# Reviewing an antibody Fv against an HPr family protein

The binder covered a mostly helical face of the target, an HPr family phosphocarrier protein from Alphaproteobacteria. This surface combined nonpolar side chains with a largely acidic rim that ran into the neighbouring loops. Nothing here was measured: all structures and outcomes are computed predictions.

Target sequence: MVLKCDLEIINEKGLHARASAKFVEIVEQHDSEVEVSFDGLTVAGDSIMGLLTLAASMGSIISLEIFGDDAKELKLALETLVAEKFYEES

Starting Fv: VH: QVQLQQPGAELVQPGTSVRLSCKASGYPFILYYMHWVKQRPGQGLEWIGEIFPISDKTNYNEKFKTKATLTVDKSSSTAYMQLSSLTSEDSAVYYCTRRGIRGRALAYWGQGTLVTVSA VL: DIQMTQSPASLSASVGETVTITCRASGNIRNRLAWYQQKQGKSPQLLVYNAKNLADGVPSRFSGSESGTQYSLKINSLQPEDFGSYYCQHSSGSPWTFGSGTKLELK

Backbone model:
């Protein structure tokens, strides 16, 4: 199963080290893979260093491609994580 | 500090049902699978199944598919497992457990609920 | 379903000895293999994930290894707190399956 979605970064610090670590933690909970793209660069969604390389700040729209047996659950989890500002205060 | 809180014991009668609870805290409950594991006295571990709280999607070990029903209450961050048509084979410790930060491994465990089915 | 064949079922050893416990998967599990320690009357505790990676706080005398579908947990220089039961478990697809366990007893 292959799913695609776009997520807008809405936390103040963007996809910084702590936010990237939370993203990777969620990806690693699932039996699916994620590719994350921003500004012409595509990285693996299970790489903190890869996500940091994107430099996606507040307001950035990142594009996800999700592959695997539980891709629907992973998509829902990542949508929620980003919508909740990575559970940061701002 | 992920915590999974379970009642210590349940004494139940054959042929009845019981609903076991697992109160989660210290993490965003709806983003993580909750697993359930059975251990009969002096025996090994058996995986019962898992539930994903956002979607209520469940995966069961076929052995337990008619015995166990997994649910969640998102508002109270509580997972439930109902065991039906209880027999002495169901007397066991039942753990709720959550996957760890890395890998698909069970890193956080409740203390278990001892279910005793006796006439 | 993928079966995990764990051996030995029981093992007696002395403090300071080195022991190895093995699990063989009946199919390819892509190294999605965990090891757990369970002491009498306690919940299991994760020791190793992804076949070779130590969980946080696990002493370096524990190590995991793999060769094909065979997975091993090695405990160097046993300490008194290491006695108890050990289980392997795969997480490659549903259902997740545990090995039958190894009881490690003080000789």
């Amino acid at each position: 199963m292959v799913l695609k979605c776009d997520l807008e970064i809405i936390n103040e610090k963007g996809l910084h080290a702590r936010a990237s670590a939370k993203f990777v933690e969620i990806v690693e909970q699932h039996d699916s893979e994620v590719e994350v793209s921003f500004d012409g660069l595509t990285v693996a969604g299970d790489s903190i260093m890869g996500l940091l390389t994107l430099a996606a700040s507040m307001g950035s729209i990142i594009s996800l491609e999700i592959f695997g047996d539980d891709a629907k659950e992973l998509k829902l989890a990542l949508e929620t994580l980003v919508a909740e500002k990575f559970y940061e205060e701002s | 500090q992920v915590q999974l809180q379970q009642p210590g014991a349940e004494l139940v009668q054959p042929g009845t049902s019981v609903r076991l609870s697992c109160k989660a805290s210290g993490y965003p409950f709806i983003l993580y699978y909750m697993h359930w594991v059975k251990q009969r006295p002096g025996q090994g571990l058996e995986w019962i199944g898992e539930i994903f709280p956002i979607s209520d999607k469940t995966n069961y070990n076929e052995k337990f598919k008619t015995k166990a029903t997994l649910t969640v209450d998102k508002s109270s961050s509580t997972a439930y497992m109902q065991l039906s048509s209880l027999t002495s084979e169901d007397s066991a410790v039942y753990y709720c457990t959550r996957r760890g930060i890395r890998g698909r491994a069970l890193a956080y465990w409740g203390q278990g609920t001892l279910v005793t089915v006796s006439a | 379903d993928i079966q995990m064949t764990q051996s030995p079922a029981s093992l007696s050893a002395s403090v300071g000895e080195t022991v190895t416990i093995t699990c063989r998967a009946s199919g390819n599990i892509r190294n999605r293999l965990a090891w757990y320690q369970q002491k009498q009357g306690k919940s299991p505790q994760l020791l190793v994930y992804n076949a070779k990676n130590l969980a946080d706080g696990v002493p370096s005398r524990f190590s995991g290894s793999e060769s094909g579908t065979q997975y091993s947990l090695k405990i160097n220089s046993l300490q008194p707190e290491d006695f108890g039961s050990y289980y392997c478990q795969h997480s490659s697809g549903s259902p997740w399956t545990f090995g039958s366990g190894t009881k490690l007893e003080l000789k």

Numbering runs sequentially along each chain, without an antibody scheme. Binder residues are marked heavy-chain or light-chain. Each step was compared with the baseline, the best design up to that point.

## 1. Heavy-chain positions 31 and 55

Heavy-chain L to T at position 31, with S to L at position 55, was predicted to be very harmful. In CDR-H1, the leucine had rested against target I26, A77, T80, L81 and Y87, while the CDR-H2 serine only grazed target E73 and L76. The variant could not be placed reliably, so its contacts were unknown. A small, polar threonine may have suited the nonpolar patch poorly, but either replacement could have been responsible.

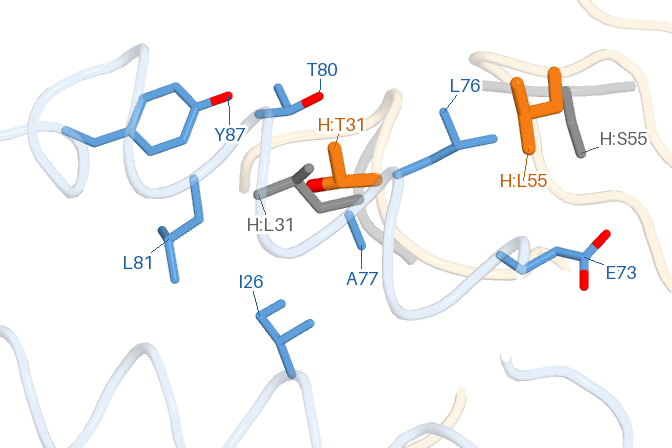
Heavy-chain L to T at 31 and S to L at 55, overlaid on the earlier pose near target I26, L76 and Y87, with old side chains gray, new ones orange and target residues blue. Each close-up shows one of several predicted models, with close polar atoms joined by dashes; the discussion ignores those that don't recur across predictions.

## 2. Heavy-chain position 99

Computed binding went up with heavy-chain R to Q at position 99, in CDR-H3. Arginine had hydrogen-bonded to the backbone of target Q29. Glutamine kept that bond and also bonded to the Q29 side chain, a pairing of amides that plausibly explained the gain. This became the baseline.

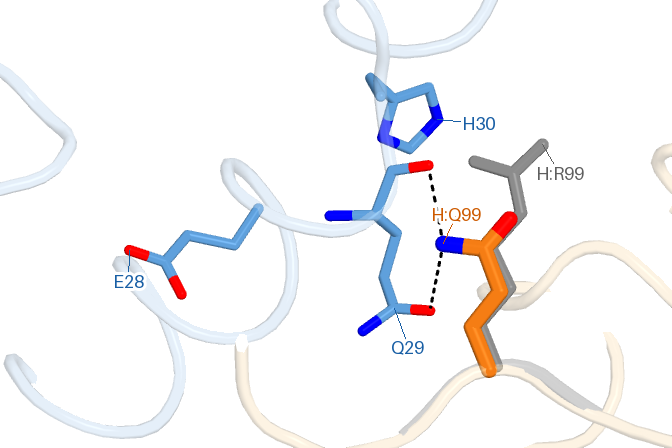
Heavy-chain R to Q at 99, beside target E28, Q29 and H30.

## 3. Heavy-chain position 103 and light-chain position 93

Combining heavy-chain G to L at position 103 with light-chain G to R at position 93 was predicted to be harmful. The leucine merely brushed target E28 and Q29, little more than glycine had done. In CDR-L3, arginine lost glycine's faint contact with target D31 despite its complementary charge. These marginal contacts did not explain the decline.

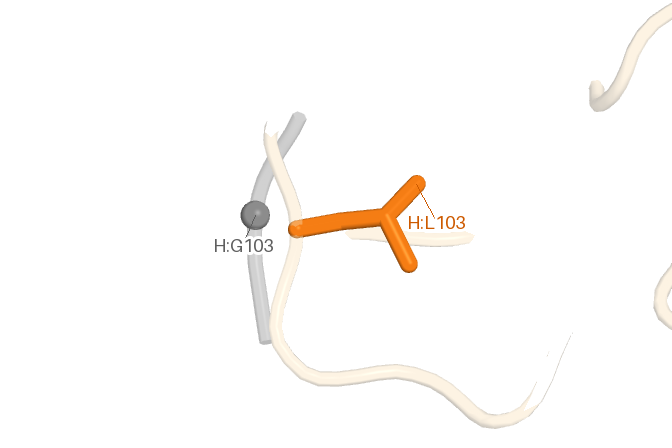
Heavy-chain G to L at 103, with no target residue close enough to draw.

## 4. Heavy-chain position 54

With heavy-chain I to V at position 54, the Fv was predicted to bind more weakly. Isoleucine in CDR-H2 had lain against target L76 and A77, whereas valine reached only L76. Removing a carbon probably left this nonpolar stretch of helix less well covered.

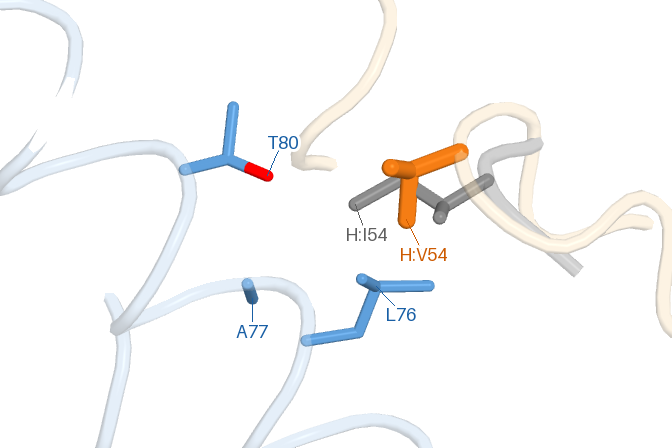
Heavy-chain I to V at 54, near target L76, A77 and T80.

## 5. Heavy-chain position 100

Heavy-chain G to R at position 100 sent computed binding sharply down. The backbone hydrogen bond from this position to target Q29 survived. Heavy-chain I101 even gained a backbone bond to Q29, and heavy-chain R102 settled against target E28. The contacts therefore did not account for the loss. CDR-H3 may have needed a backbone shape that glycine adopts most easily.

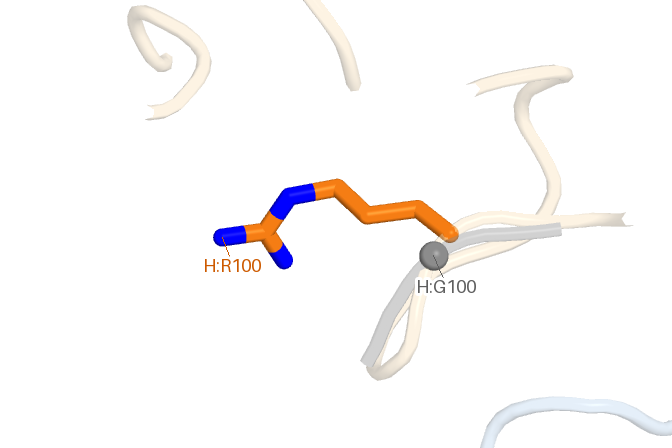
Heavy-chain G to R at 100, with no target residue within drawing range.

## 6. Heavy-chain position 98 and light-chain position 93

Heavy-chain R to Q at position 98 and light-chain G to A at position 93 were together predicted to be harmful. The arginine had formed a salt bridge with target E25, and neutral glutamine made no lasting contact. Alanine lost glycine's slight touch on target D31, and heavy-chain R104 also left D31. The missing charge pair was a likely cause, though it was not tested alone.

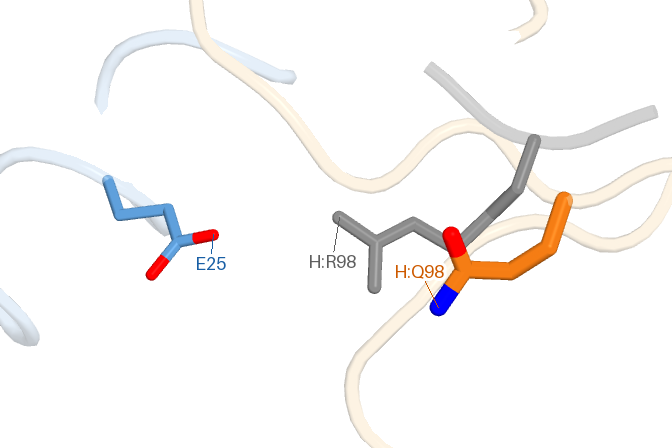
Heavy-chain R to Q at 98, beside target E25.

## 7. Heavy-chain positions 28 and 107

A variant with heavy-chain P to F at position 28 and A to G at position 107 was predicted to bind more tightly. Proline and phenylalanine both leaned on target Y87, but the aromatic ring may have offered it a broader surface. Position 107 stayed clear of the target, so any effect there was presumably indirect. Their shares could not be separated, and both entered the baseline.

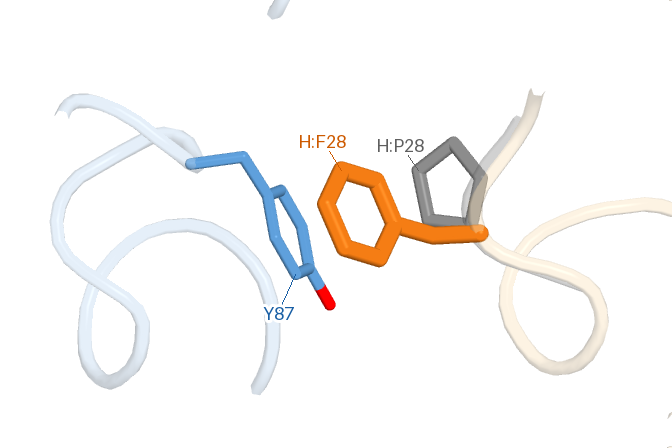
Heavy-chain P to F at 28, next to target Y87.

## 8. Heavy-chain positions 32 and 57

Computed binding fell steeply after heavy-chain Y to R at position 32 and K to H at position 57. Tyrosine had hydrogen-bonded to target E25 while lying across E25, I26 and Q29. Arginine made a salt bridge to E25 and a hydrogen bond to Q29, but gave up I26. Histidine still touched target E73, without lysine's salt bridge. The new polar contacts apparently could not offset the loss of the tyrosine ring, the lysine charge, or both.

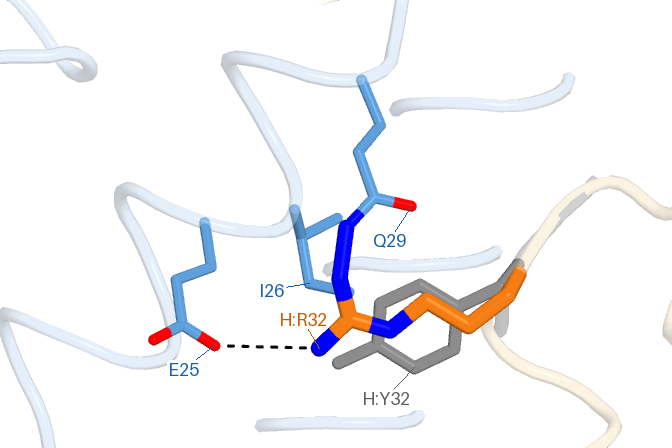
Heavy-chain Y to R at 32, among target E25, I26 and Q29.

## 9. Heavy-chain positions 31 and 100

Heavy-chain L to I at position 31, paired with G to D at position 100, was predicted to be severely harmful. Isoleucine kept target I26, T80 and Y87 but lost A77. Aspartate lost glycine's backbone bond to target Q29 and put negative charge near an acidic surface. Heavy-chain Q99 also lost its bond to the Q29 side chain, and heavy-chain Y33 its bond to target D70. A new salt bridge from heavy-chain R104 to target D31 did not compensate.

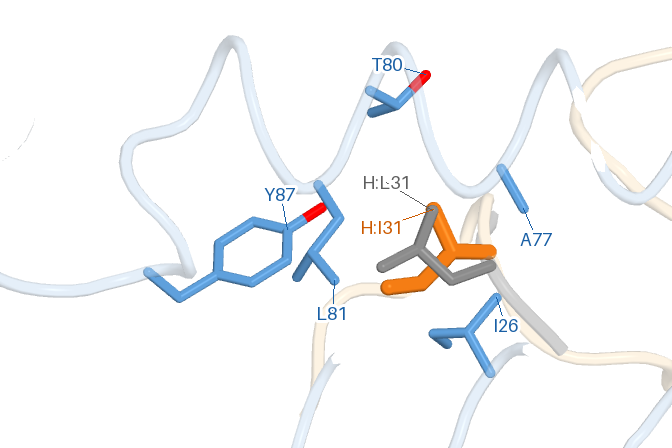
Heavy-chain L to I at 31, facing target I26, A77, T80, L81 and Y87.

## 10. Heavy-chain position 101

Heavy-chain I to P at position 101 was predicted to be helpful. Proline kept isoleucine's contact with target E25 and added a backbone hydrogen bond to target Q29. Heavy-chain G103 and R104 also engaged Q29, although heavy-chain Y32 and F52 each lost some contact. The rigid ring may have held CDR-H3 in a suitable shape, and it joined the baseline.

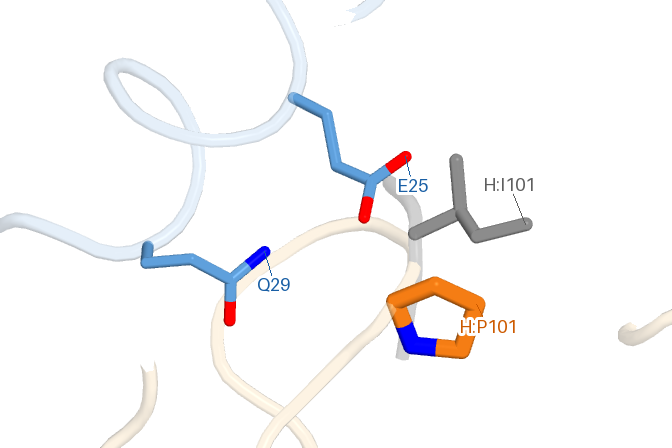
Heavy-chain I to P at 101, beside target E25 and Q29.

## 11. Heavy-chain positions 31 and 33

Computed binding went down with heavy-chain L to I at position 31 plus Y to N at position 33. Isoleucine held target I26 and Y87 but missed A77 and T80. Tyrosine had rested on target H30, which the shorter asparagine did not reach. CDR-H2 picked up contacts with target D70 and E73 while heavy-chain Y32 lost target I26, suggesting a shifted fit.

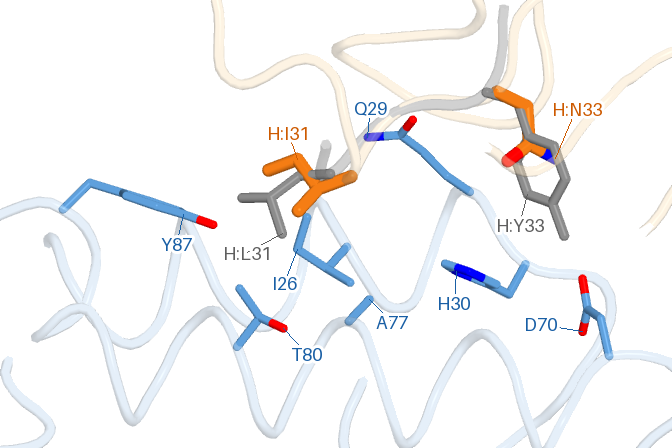
Heavy-chain L to I at 31 and Y to N at 33, near target I26, H30, T80 and Y87.

## 12. Heavy-chain position 31

On its own, heavy-chain L to I at position 31 was predicted to be harmless. Isoleucine retained target I26, T80 and Y87, though both it and heavy-chain F52 lost target A77. A similarly sized aliphatic residue seemed adequate, which pointed to the position 33 replacement in step 11 and, on an older baseline, the position 100 replacement in step 9 as the likely culprits. Leucine stayed.

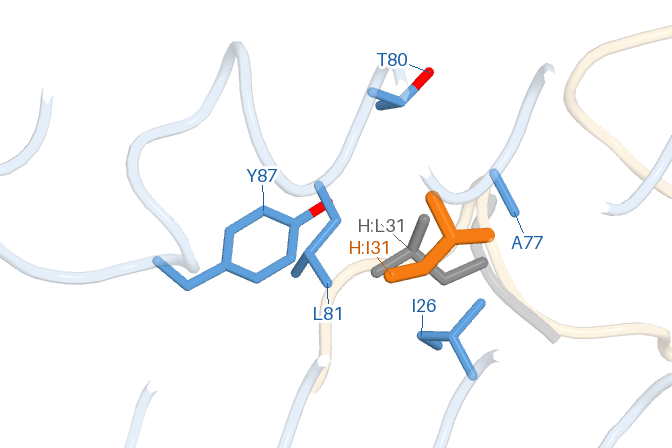
Heavy-chain L to I at 31, with target I26, A77, T80, L81 and Y87.

## 13. Light-chain position 93

Light-chain G to W at position 93 left computed binding about level. Glycine's backbone had hydrogen-bonded to target D31 in this baseline, while tryptophan had no persistent contact. That bond appeared dispensable, but the replacement offered no gain and was dropped.

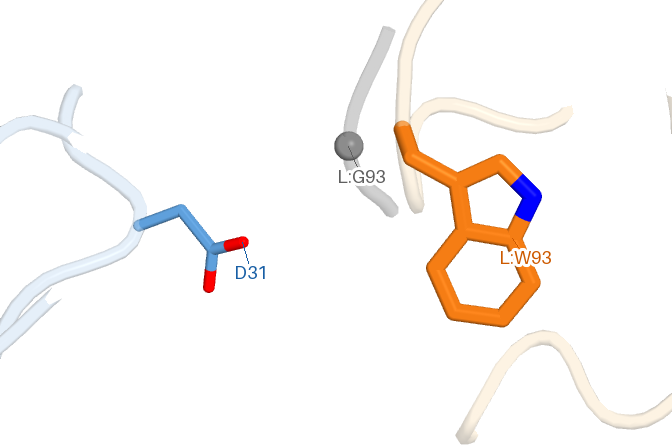
Light-chain G to W at 93, near target D31.

## 14. Heavy-chain position 99

With heavy-chain Q to K at position 99, the Fv was predicted to bind more tightly. Lysine gave up glutamine's side-chain bonds, instead lying along target Q29 and bonding to it through its own backbone. Heavy-chain R98 regained its salt bridge to target E25, and heavy-chain Y32 and F52 recovered target E25 and H30, respectively. Heavy-chain P101 and G103 lost their bonds to Q29, and heavy-chain I54 lost target A77.

Since the starting arginine had also been positive, charge alone was an unlikely explanation. Both glutamine and lysine seemed to fit Q29 more closely. Lysine was carried forward.

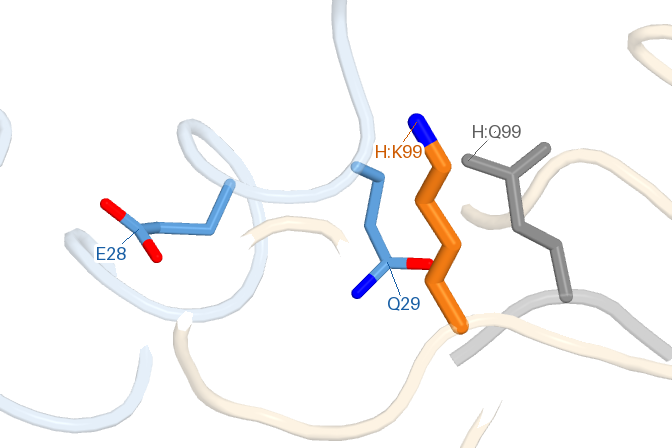
Heavy-chain Q to K at 99, beside target E28 and Q29.

## 15. Heavy-chain position 31

Heavy-chain L to H at position 31 was predicted to weaken binding greatly. Histidine kept all of leucine's partners, added target L81 and hydrogen-bonded to target Y87, while heavy-chain Y32 lost target I26. Burying a polar ring in this largely nonpolar patch probably cost more than the extra contacts returned.

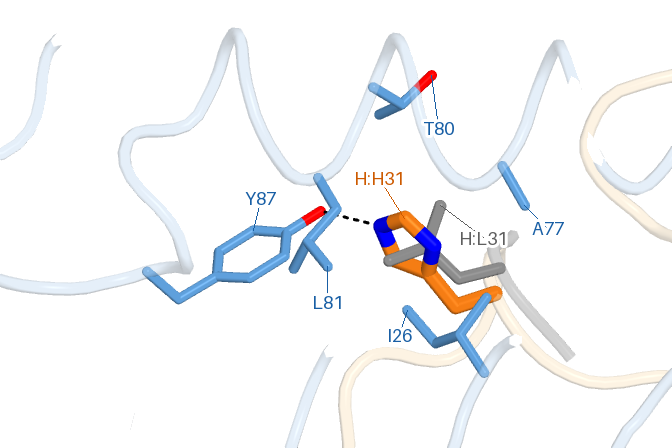
Heavy-chain L to H at 31, among target I26, A77, T80, L81 and Y87.

## 16. Heavy-chain position 101

Computed binding declined with heavy-chain P to R at position 101. Arginine lay against target E25, as proline had, without forming a salt bridge. Heavy-chain K99 and R102 gained contacts, while light-chain W96 lost target D31. Since isoleucine had also done worse than proline, the loss of loop rigidity was a reasonable explanation.

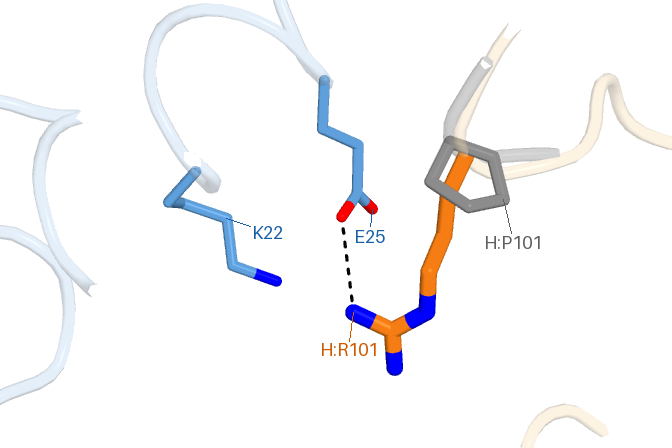
Heavy-chain P to R at 101, near target K22 and E25.

## 17. Light-chain position 92

Light-chain S to Y at position 92 was predicted to be harmless. Serine had only skimmed target D31, and tyrosine found no stable partner. This CDR-L3 position seemed peripheral, and the baseline was unchanged.

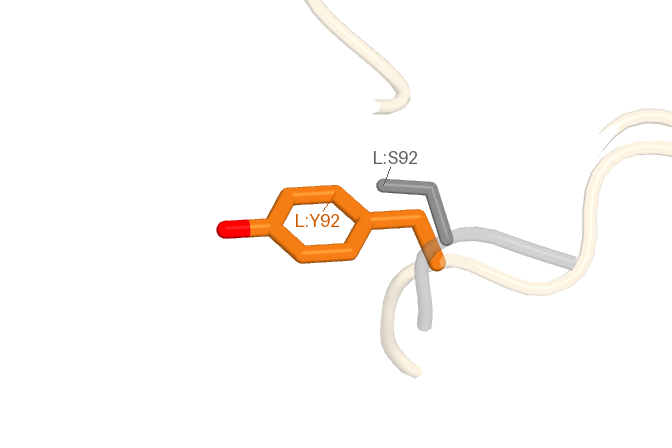
Light-chain S to Y at 92, with no target residue near enough to show.

## The resulting design

The best design came from step 14. It was predicted to bind far more tightly than the start, with a confidently modelled interface. It carried heavy-chain P to F at position 28, R to K at position 99, I to P at position 101 and A to G at position 107.

Final Fv: VH: QVQLQQPGAELVQPGTSVRLSCKASGYFFILYYMHWVKQRPGQGLEWIGEIFPISDKTNYNEKFKTKATLTVDKSSSTAYMQLSSLTSEDSAVYYCTRKGPRGRALGYWGQGTLVTVSA VL: DIQMTQSPASLSASVGETVTITCRASGNIRNRLAWYQQKQGKSPQLLVYNAKNLADGVPSRFSGSESGTQYSLKINSLQPEDFGSYYCQHSSGSPWTFGSGTKLELK

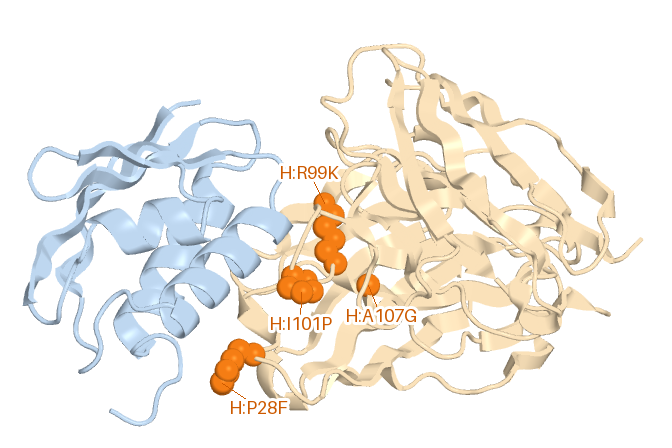
The final complex, with the target pale blue, the binder pale orange and side chains that differ from the start as orange spheres.

## What the target wanted

The predictions favored nonpolar cover of the helical face: leucine or isoleucine at heavy-chain 31 against target I26, T80 and Y87, and isoleucine over valine at heavy-chain 54 beside target L76. They also supported heavy-chain F28 against target Y87, and keeping heavy-chain Y32 and Y33 over target E25, I26 and H30, although that evidence came from paired replacements.

Around target Q29, they favored lysine, glycine and proline at heavy-chain 99, 100 and 101. On the acidic rim, the final model paired heavy-chain R98 with target E25, heavy-chain R104 with target E28, and light-chain R30 and R32 with target E33.

The predictions argued against polar residues at heavy-chain 31, replacing heavy-chain G100, and adding arginine simply because the target was acidic. Larger side chains at light-chain 92 and 93 brought no computed benefit.